Scientist: The target is an archaeal glyoxalase/bleomycin resistance protein/dioxygenase (GLO1, gloA): MNVKKVGNVILAVKDLDKSVEFYNKILGMPIKSRRENWVDLGQGGALLSLHPADDSSPHLGTSVDNGVLIGLLVGDVASAVAELKSKNVRVHRDIQEREAGINAIILDPDDYMISLFEPIFTAEKNIQSGGYIGFTPA

The starting binder is a nanobody of 118 residues: QVQLVESGGGLVQPGGSLRLSCAASGFNFSDSLMIWVRQAPGKGPEWIAYILKSTARNRDDSTKGRFTISRDNAKNTLYLQMTSLKPEDTALYYCARFPQGNSNELYRGPGTQVTVSS

Predicted structure:
Amino acid sequence: MNVKKVGNVILAVKDLDKSVEFYNKILGMPIKSRRENWVDLGQGGALLSLHPADDSSPHLGTSVDNGVLIGLLVGDVASAVAELKSKNVRVHRDIQEREAGINAIILDPDDYMISLFEPIFTAEKNIQSGGYIGFTPA
Amino acid sequence: QVQLVESGGGLVQPGGSLRLSCAASGFNFSDSLMIWVRQAPGKGPEWIAYILKSTARNRDDSTKGRFTISRDNAKNTLYLQMTSLKPEDTALYYCARFPQGNSNELYRGPGTQVTVSS
């Protein structure tokens, strides 16, 4: 078997329009495609895909119990968190400095954890597209 | 209670230097993201620089290379070393702790005035 890439991460959400506002308008992720009950967000690399939760979809998981974290690279975590707080985005873990960089964890409308990451100069060379080294969930 | 008290401001000629200090108490200073902010007359607050444990960043390009943020965790004190001061640096300078949890409240001191004038 030869896996080519991570295509997308799929989130089952309670309210599609609310989640689209969060990822597209608040976080600034571009919409790549939209169809009835499905929205793909992102540009290059893996997509973030949203669809309404129903009886046939995966149950809404608590991301805190599953050890899964959606990592988003940002240029300035302190500025990003300040902006998001002004828009009433919930913070799960305050800004912390670690070996690889600075991060904070925010919550989406369905309590999925999102890690905002800013690399430190010495760590920037080790960052891969769509991921980063040295961060763990809170 | 959280307390932040700035000092070291004053009147200085263009090209001069000042070191601002911020004495902190009532919270875990060494684990806090600390900020220097300035507010010139008739303008909104402007983040100059911030410092976490070992990472410092200047947010304002106009002060980069002239202003240096640092901290002394043993003394619970935040510093701003200012050099090559210009008239446009005239402002109220205050230190702040980055808002905790889901609060938007910027916990700030009363500030220290810096006036750069001939």

Numbering each chain sequentially, without an antibody scheme, where do the two meet?

Colleague: The site spans a target helix carrying A78, S79, A82 and K85, strand residues E97, I102 and E118, and loop residues including D76, V91, D94 and I95. The binder's CDR2 engages D76, S79 and the strands. Its CDR3 lies against the helix and reaches V91, D94 and I95, while CDR1 also touches I95 and framework W47 rests on the helix. All the structures and binding outcomes here are computed, and none has been measured.

Scientist: The starting design is our baseline until a mutation improves on it. The first trial is R59N in CDR2, where the arginine hydrogen-bonds to target S79. Is that a favourable change?

Colleague: It is predicted to be neutral, so R59 stays. The shorter asparagine only grazes target D76 and S79, which suggests that the arginine's hydrogen bond adds little.

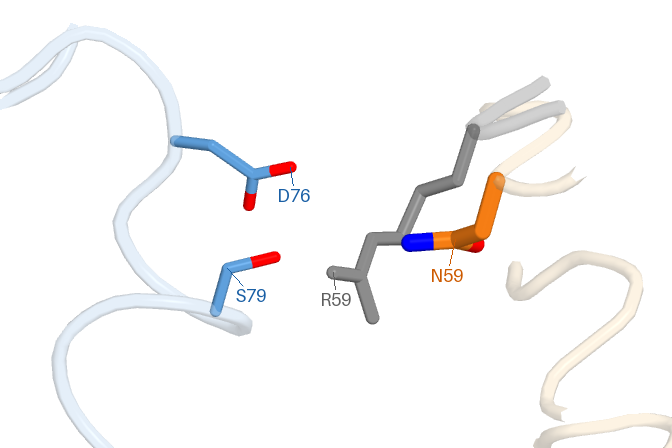
R59N beside target D76 and S79, with the old side chain gray, the new one orange and target residues blue. Throughout, dashed lines are the polar contacts of just the one model drawn; only those that persist from model to model count as bonds in the text.

Scientist: Binder R57, also in CDR2, forms a salt bridge with target E118. Does R57S bring stronger binding than the baseline?

Colleague: No, predicted binding weakens, and R57 is kept. Serine makes no lasting contact with the target, and binder K53 loses its backbone hydrogen bond to target E97. Serine probably lacks both the reach and the charge to pair with E118.

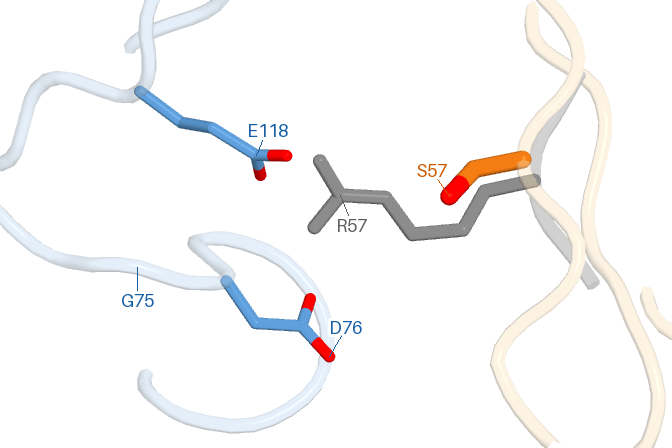
R57S with target G75, D76 and E118.

Scientist: In CDR3, the backbone of P99 hydrogen-bonds to target K85. Does P99Q help or hurt?

Colleague: It hurts badly in the prediction, so proline stays. The variant has no reliable bound arrangement from which to read contacts. Proline restricts backbone rotation, so it may hold CDR3 in a shape that fits the site.

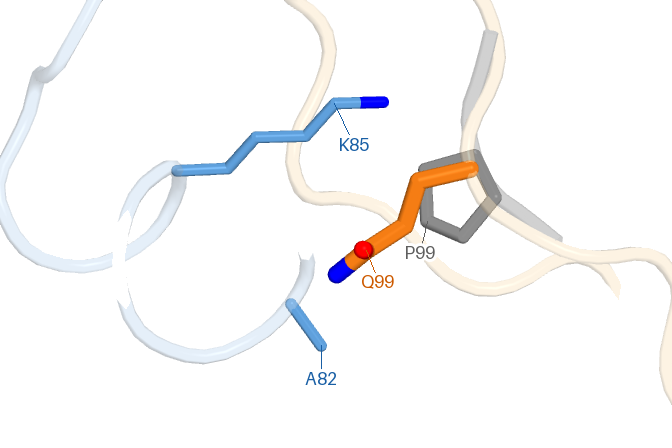
P99Q with target A82 and K85.

Scientist: L52 in CDR2 rests against target E97 and I102. Is L52F an upgrade?

Colleague: No, it is a large predicted downgrade, and leucine remains. The binder can no longer be placed with confidence. One possibility is that the larger ring crowds the spot where binder K53, S54 and T55 hydrogen-bond to target E97.

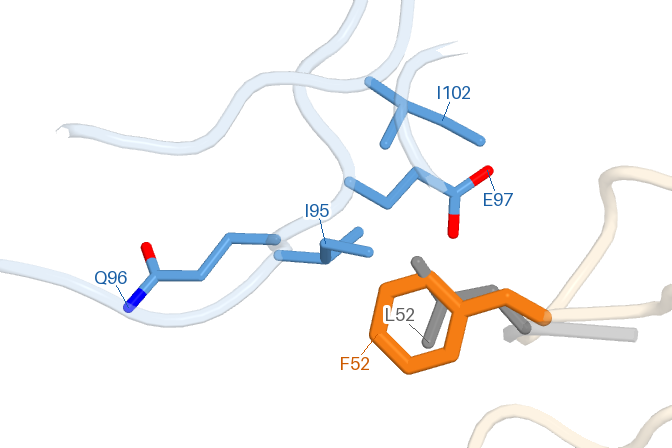
L52F with target I95, Q96, E97 and I102.

Scientist: R59F replaces the CDR2 arginine that hydrogen-bonds to target S79. How would you describe its impact on binding?

Colleague: Positive, according to the prediction, and R59F joins the baseline. The phenylalanine lies against S79, and its flat ring may cover this part of the helix better than a flexible, charged chain does. The gain comes even though binder F98 loses contact with target A78 and binder P99 loses its hydrogen bond to target K85.

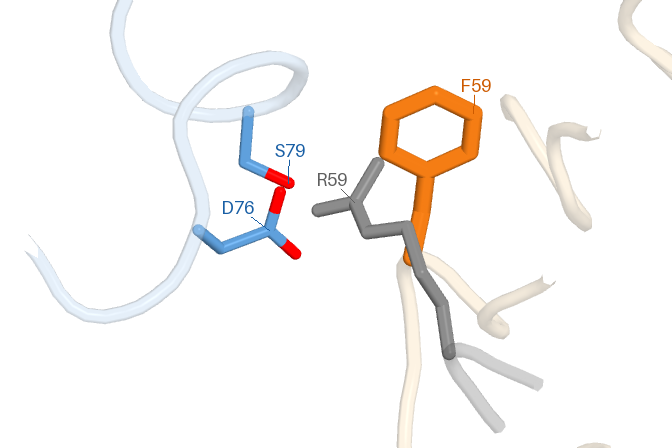
R59F with target D76 and S79.

Scientist: In this baseline, binder P99 only brushes target K85. Does the P99D variant bind more tightly or more loosely?

Colleague: Far more loosely, as modelled, so P99 is retained. No dependable pose emerges. An aspartate near a lysine might look attractive, but any benefit from charge seems to be outweighed by losing proline's constraint on the loop.

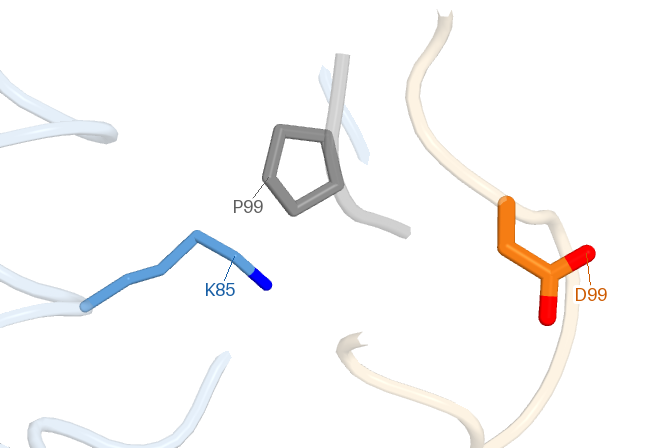
P99D laid onto the earlier design's pose, with target K85.

Scientist: L33 in CDR1 makes a hydrophobic contact with target I95. Is L33F favourable?

Colleague: Yes, it is predicted to be favourable, and the baseline now carries L33F with R59F. The ring still sits on I95, while CDR3 adjusts. Binder F98 regains target A78 but leaves V81 and A82, binder P99 recovers its hydrogen bond to target K85, and binder Q100 settles against target D94. Binder N104 loses its hydrogen bond to the K85 backbone. The larger hydrophobic surface may suit I95 better, though the CDR3 changes could contribute too.

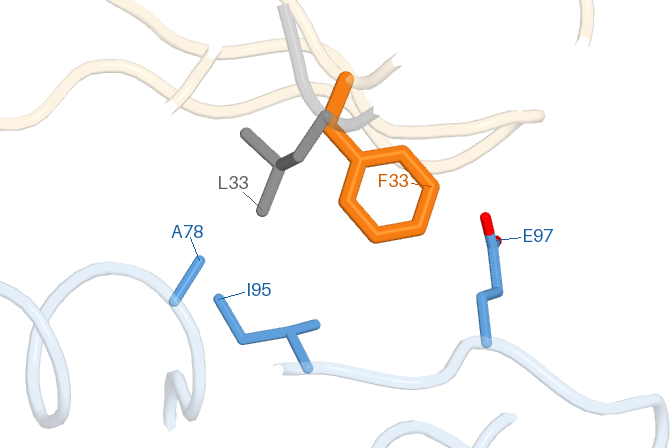
L33F with target A78, I95 and E97.

Scientist: R57T puts threonine in place of the CDR2 arginine paired with target E118. Does stronger binding result?

Colleague: No, computed binding weakens greatly, and the baseline stands. The pose is too uncertain to interpret. Threonine is short and uncharged like serine, so losing the salt bridge is a plausible part of the cause.

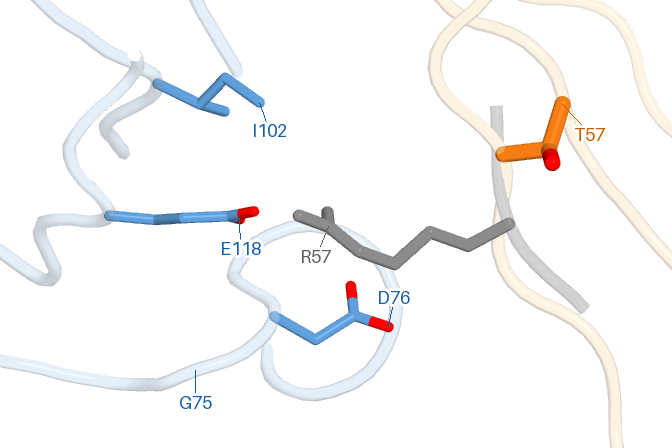
R57T laid onto the earlier design's pose, with target G75, D76, I102 and E118.

Scientist: And R57K, at that same salt bridge to target E118? Does it help or hurt?

Colleague: Neither, by the prediction, so arginine stays. Lysine preserves the salt bridge and adds a hydrogen bond to the backbone of target G75, with no clear gain. A long, positive side chain appears to be what matters here.

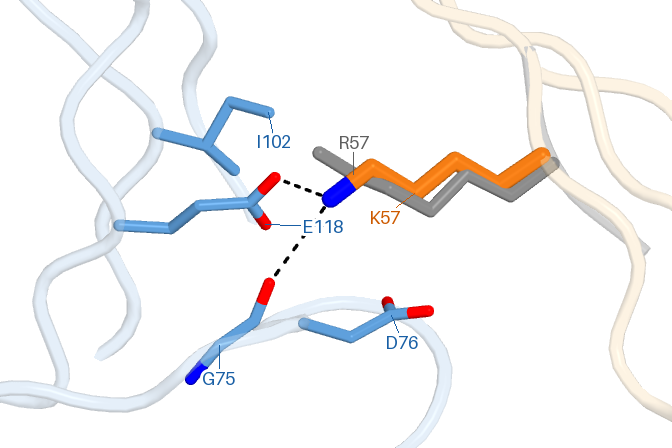
R57K with target G75, D76, I102 and E118.

Scientist: Binder F59 lies against target S79. Is F59Q an upgrade over the baseline?

Colleague: No, it is modelled as a steep downgrade, and F59 is kept. Glutamine hydrogen-bonds to S79, and binder N102 gains contact with target V91. However, binder Q100 leaves target D94, and the hydrogen bonds from binder S103 to target K85 and from binder N104 to the backbone of target A82 disappear. A polar link to S79 apparently cannot replace the ring's packing.

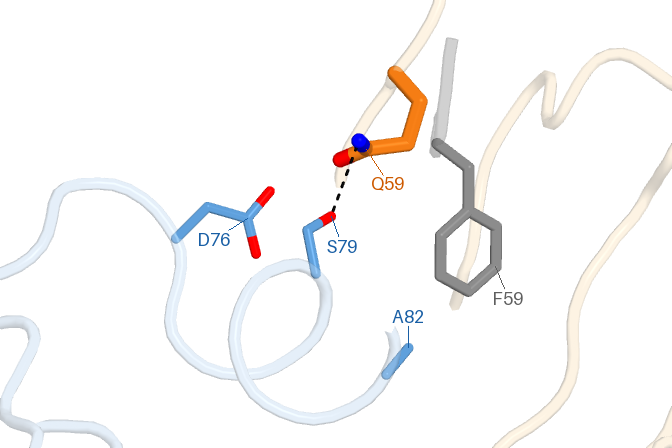
F59Q with target D76, S79 and A82.

Scientist: R57H swaps the binder's salt-bridge partner for target E118 to histidine. What is the impact on binding?

Colleague: Negative, going by the prediction, so R57 remains. Histidine leans on target D76 and hydrogen-bonds to E118. It is shorter than arginine and mostly uncharged at neutral pH, so these contacts probably fall short of a true charge pair.

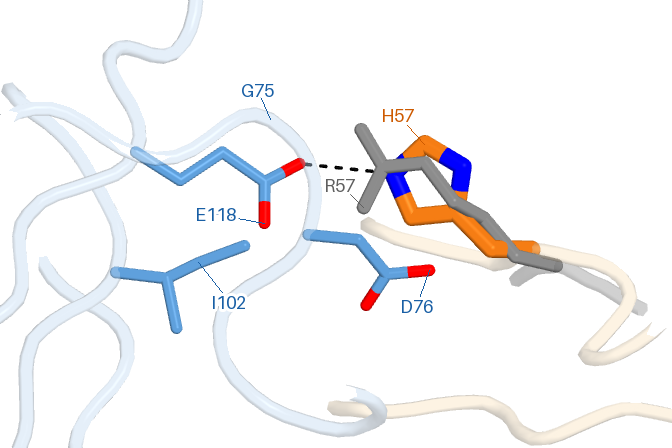
R57H with target G75, D76, I102 and E118.

Scientist: N104 in CDR3 hydrogen-bonds to the backbone of target A82 and rests against K85. Does N104Y make binding tighter or looser?

Colleague: Looser, as computed, and asparagine stays. Tyrosine lies along target K85 and S86 but gives up the hydrogen bond. Binder F98 regains target A82, while binder Q100 loses target D94 and binder S103 loses its bond to K85. The bulky ring may disturb a polar network that the small amide fits.

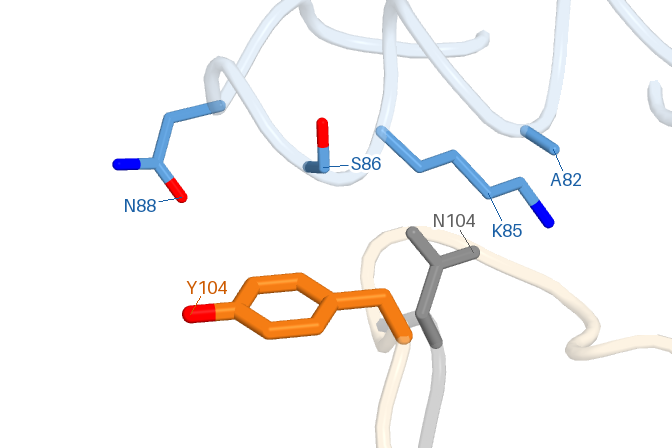
N104Y with target A82, K85, S86 and N88.

Scientist: Q100 in CDR3 sits against target D94. Is Q100M a favourable mutation?

Colleague: It is predicted to be neither favourable nor harmful, so the baseline keeps Q100. Methionine touches D94 too, which suggests that this contact does not depend on the glutamine's amide.

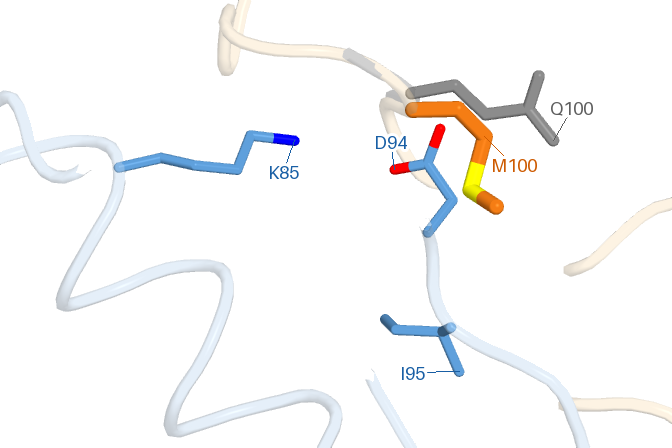
Q100M with target K85, D94 and I95.

Scientist: F33E changes the CDR1 ring that rests on target I95. Does it bring stronger binding?

Colleague: No, binding is expected to weaken, and F33 stays. Glutamate hardly contacts I95. Binder F98 regains target V81 and A82, but binder S103 and N104 lose their hydrogen bonds to target K85 and A82, respectively. A carboxylate is probably a poor partner for isoleucine, and nearby target E97 may repel it.

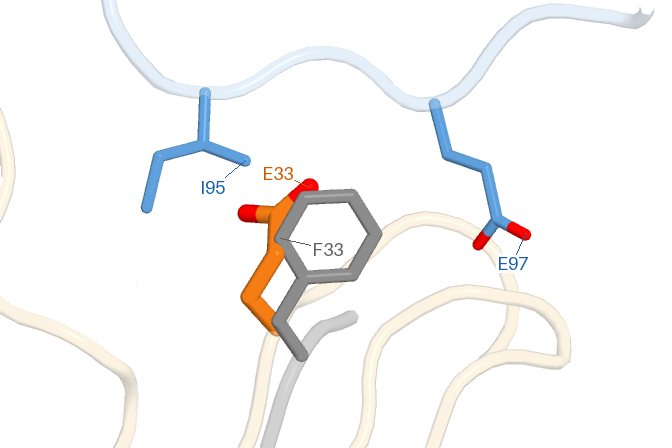
F33E with target I95 and E97.

Scientist: In the current baseline, binder P99 has its backbone hydrogen bond to target K85. Does P99E help or hurt?

Colleague: It hurts predicted binding severely, so proline is kept. There is no trustworthy pose to explain why. With glutamine, aspartate and glutamate all faring alike, losing proline is a likelier cause than the length or charge of its replacement.

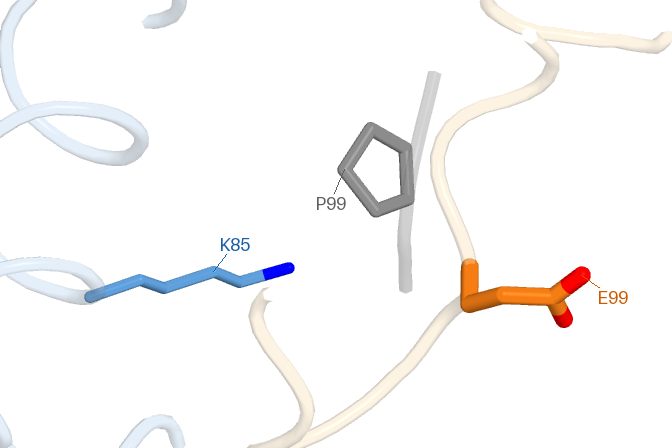
P99E with target K85.

Scientist: F59L puts leucine where the CDR2 ring meets target S79. Is that an upgrade?

Colleague: No, the prediction is a large downgrade, and F59 remains. Leucine only skims target D76 and S79. As with glutamine, binder N102 gains contact with target V91, while the links from binder Q100, S103 and N104 to target D94, K85 and A82, respectively, are lost. Hydrophobicity alone seems insufficient, and the ring's size and flatness probably matter.

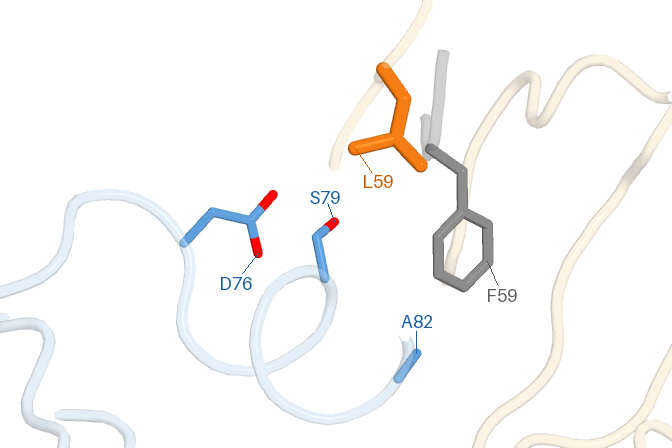
F59L with target D76, S79 and A82.

Scientist: Which design comes out best overall?

Colleague: The one carrying L33F and R59F. It is predicted to bind far better than the starting design, and its interface is modelled with confidence. Its sequence is: QVQLVESGGGLVQPGGSLRLSCAASGFNFSDSFMIWVRQAPGKGPEWIAYILKSTARNFDDSTKGRFTISRDNAKNTLYLQMTSLKPEDTALYYCARFPQGNSNELYRGPGTQVTVSS

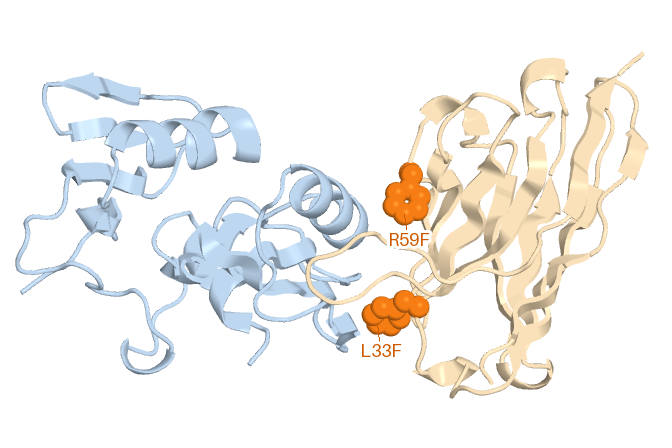
The final complex, with the target pale blue, the binder pale orange and the L33F and R59F side chains as orange spheres.

Scientist: So what does this target want from a binder?

Colleague: The predictions favour phenylalanine at binder position 33, against target I95, and at position 59, against target S79. They favour a long, positive side chain at 57 to pair with target E118, with arginine and lysine about equal. They also favour keeping leucine at 52, proline at 99 and asparagine at 104, while 100 accepts either glutamine or methionine.

The modelled interface also rests on hydrogen bonds from binder Y50 to target D76, from binder K53, S54 and T55 to target E97, and from CDR3 to target K85, V91 and D94. Binder W47 covers target A82, and binder F98 covers target A78 and I95. No trial mutates W47, Y50, K53 to T55 or F98, so their importance is inferred from the structure alone.

The predictions argue against short or uncharged residues at 57, glutamate at 33, glutamine or leucine in place of the ring at 59, and glutamine or an acid in place of P99. Nor do they favour aromatic rings everywhere: phenylalanine at 52 and tyrosine at 104 both weaken predicted binding, perhaps because they crowd nearby hydrogen bonds.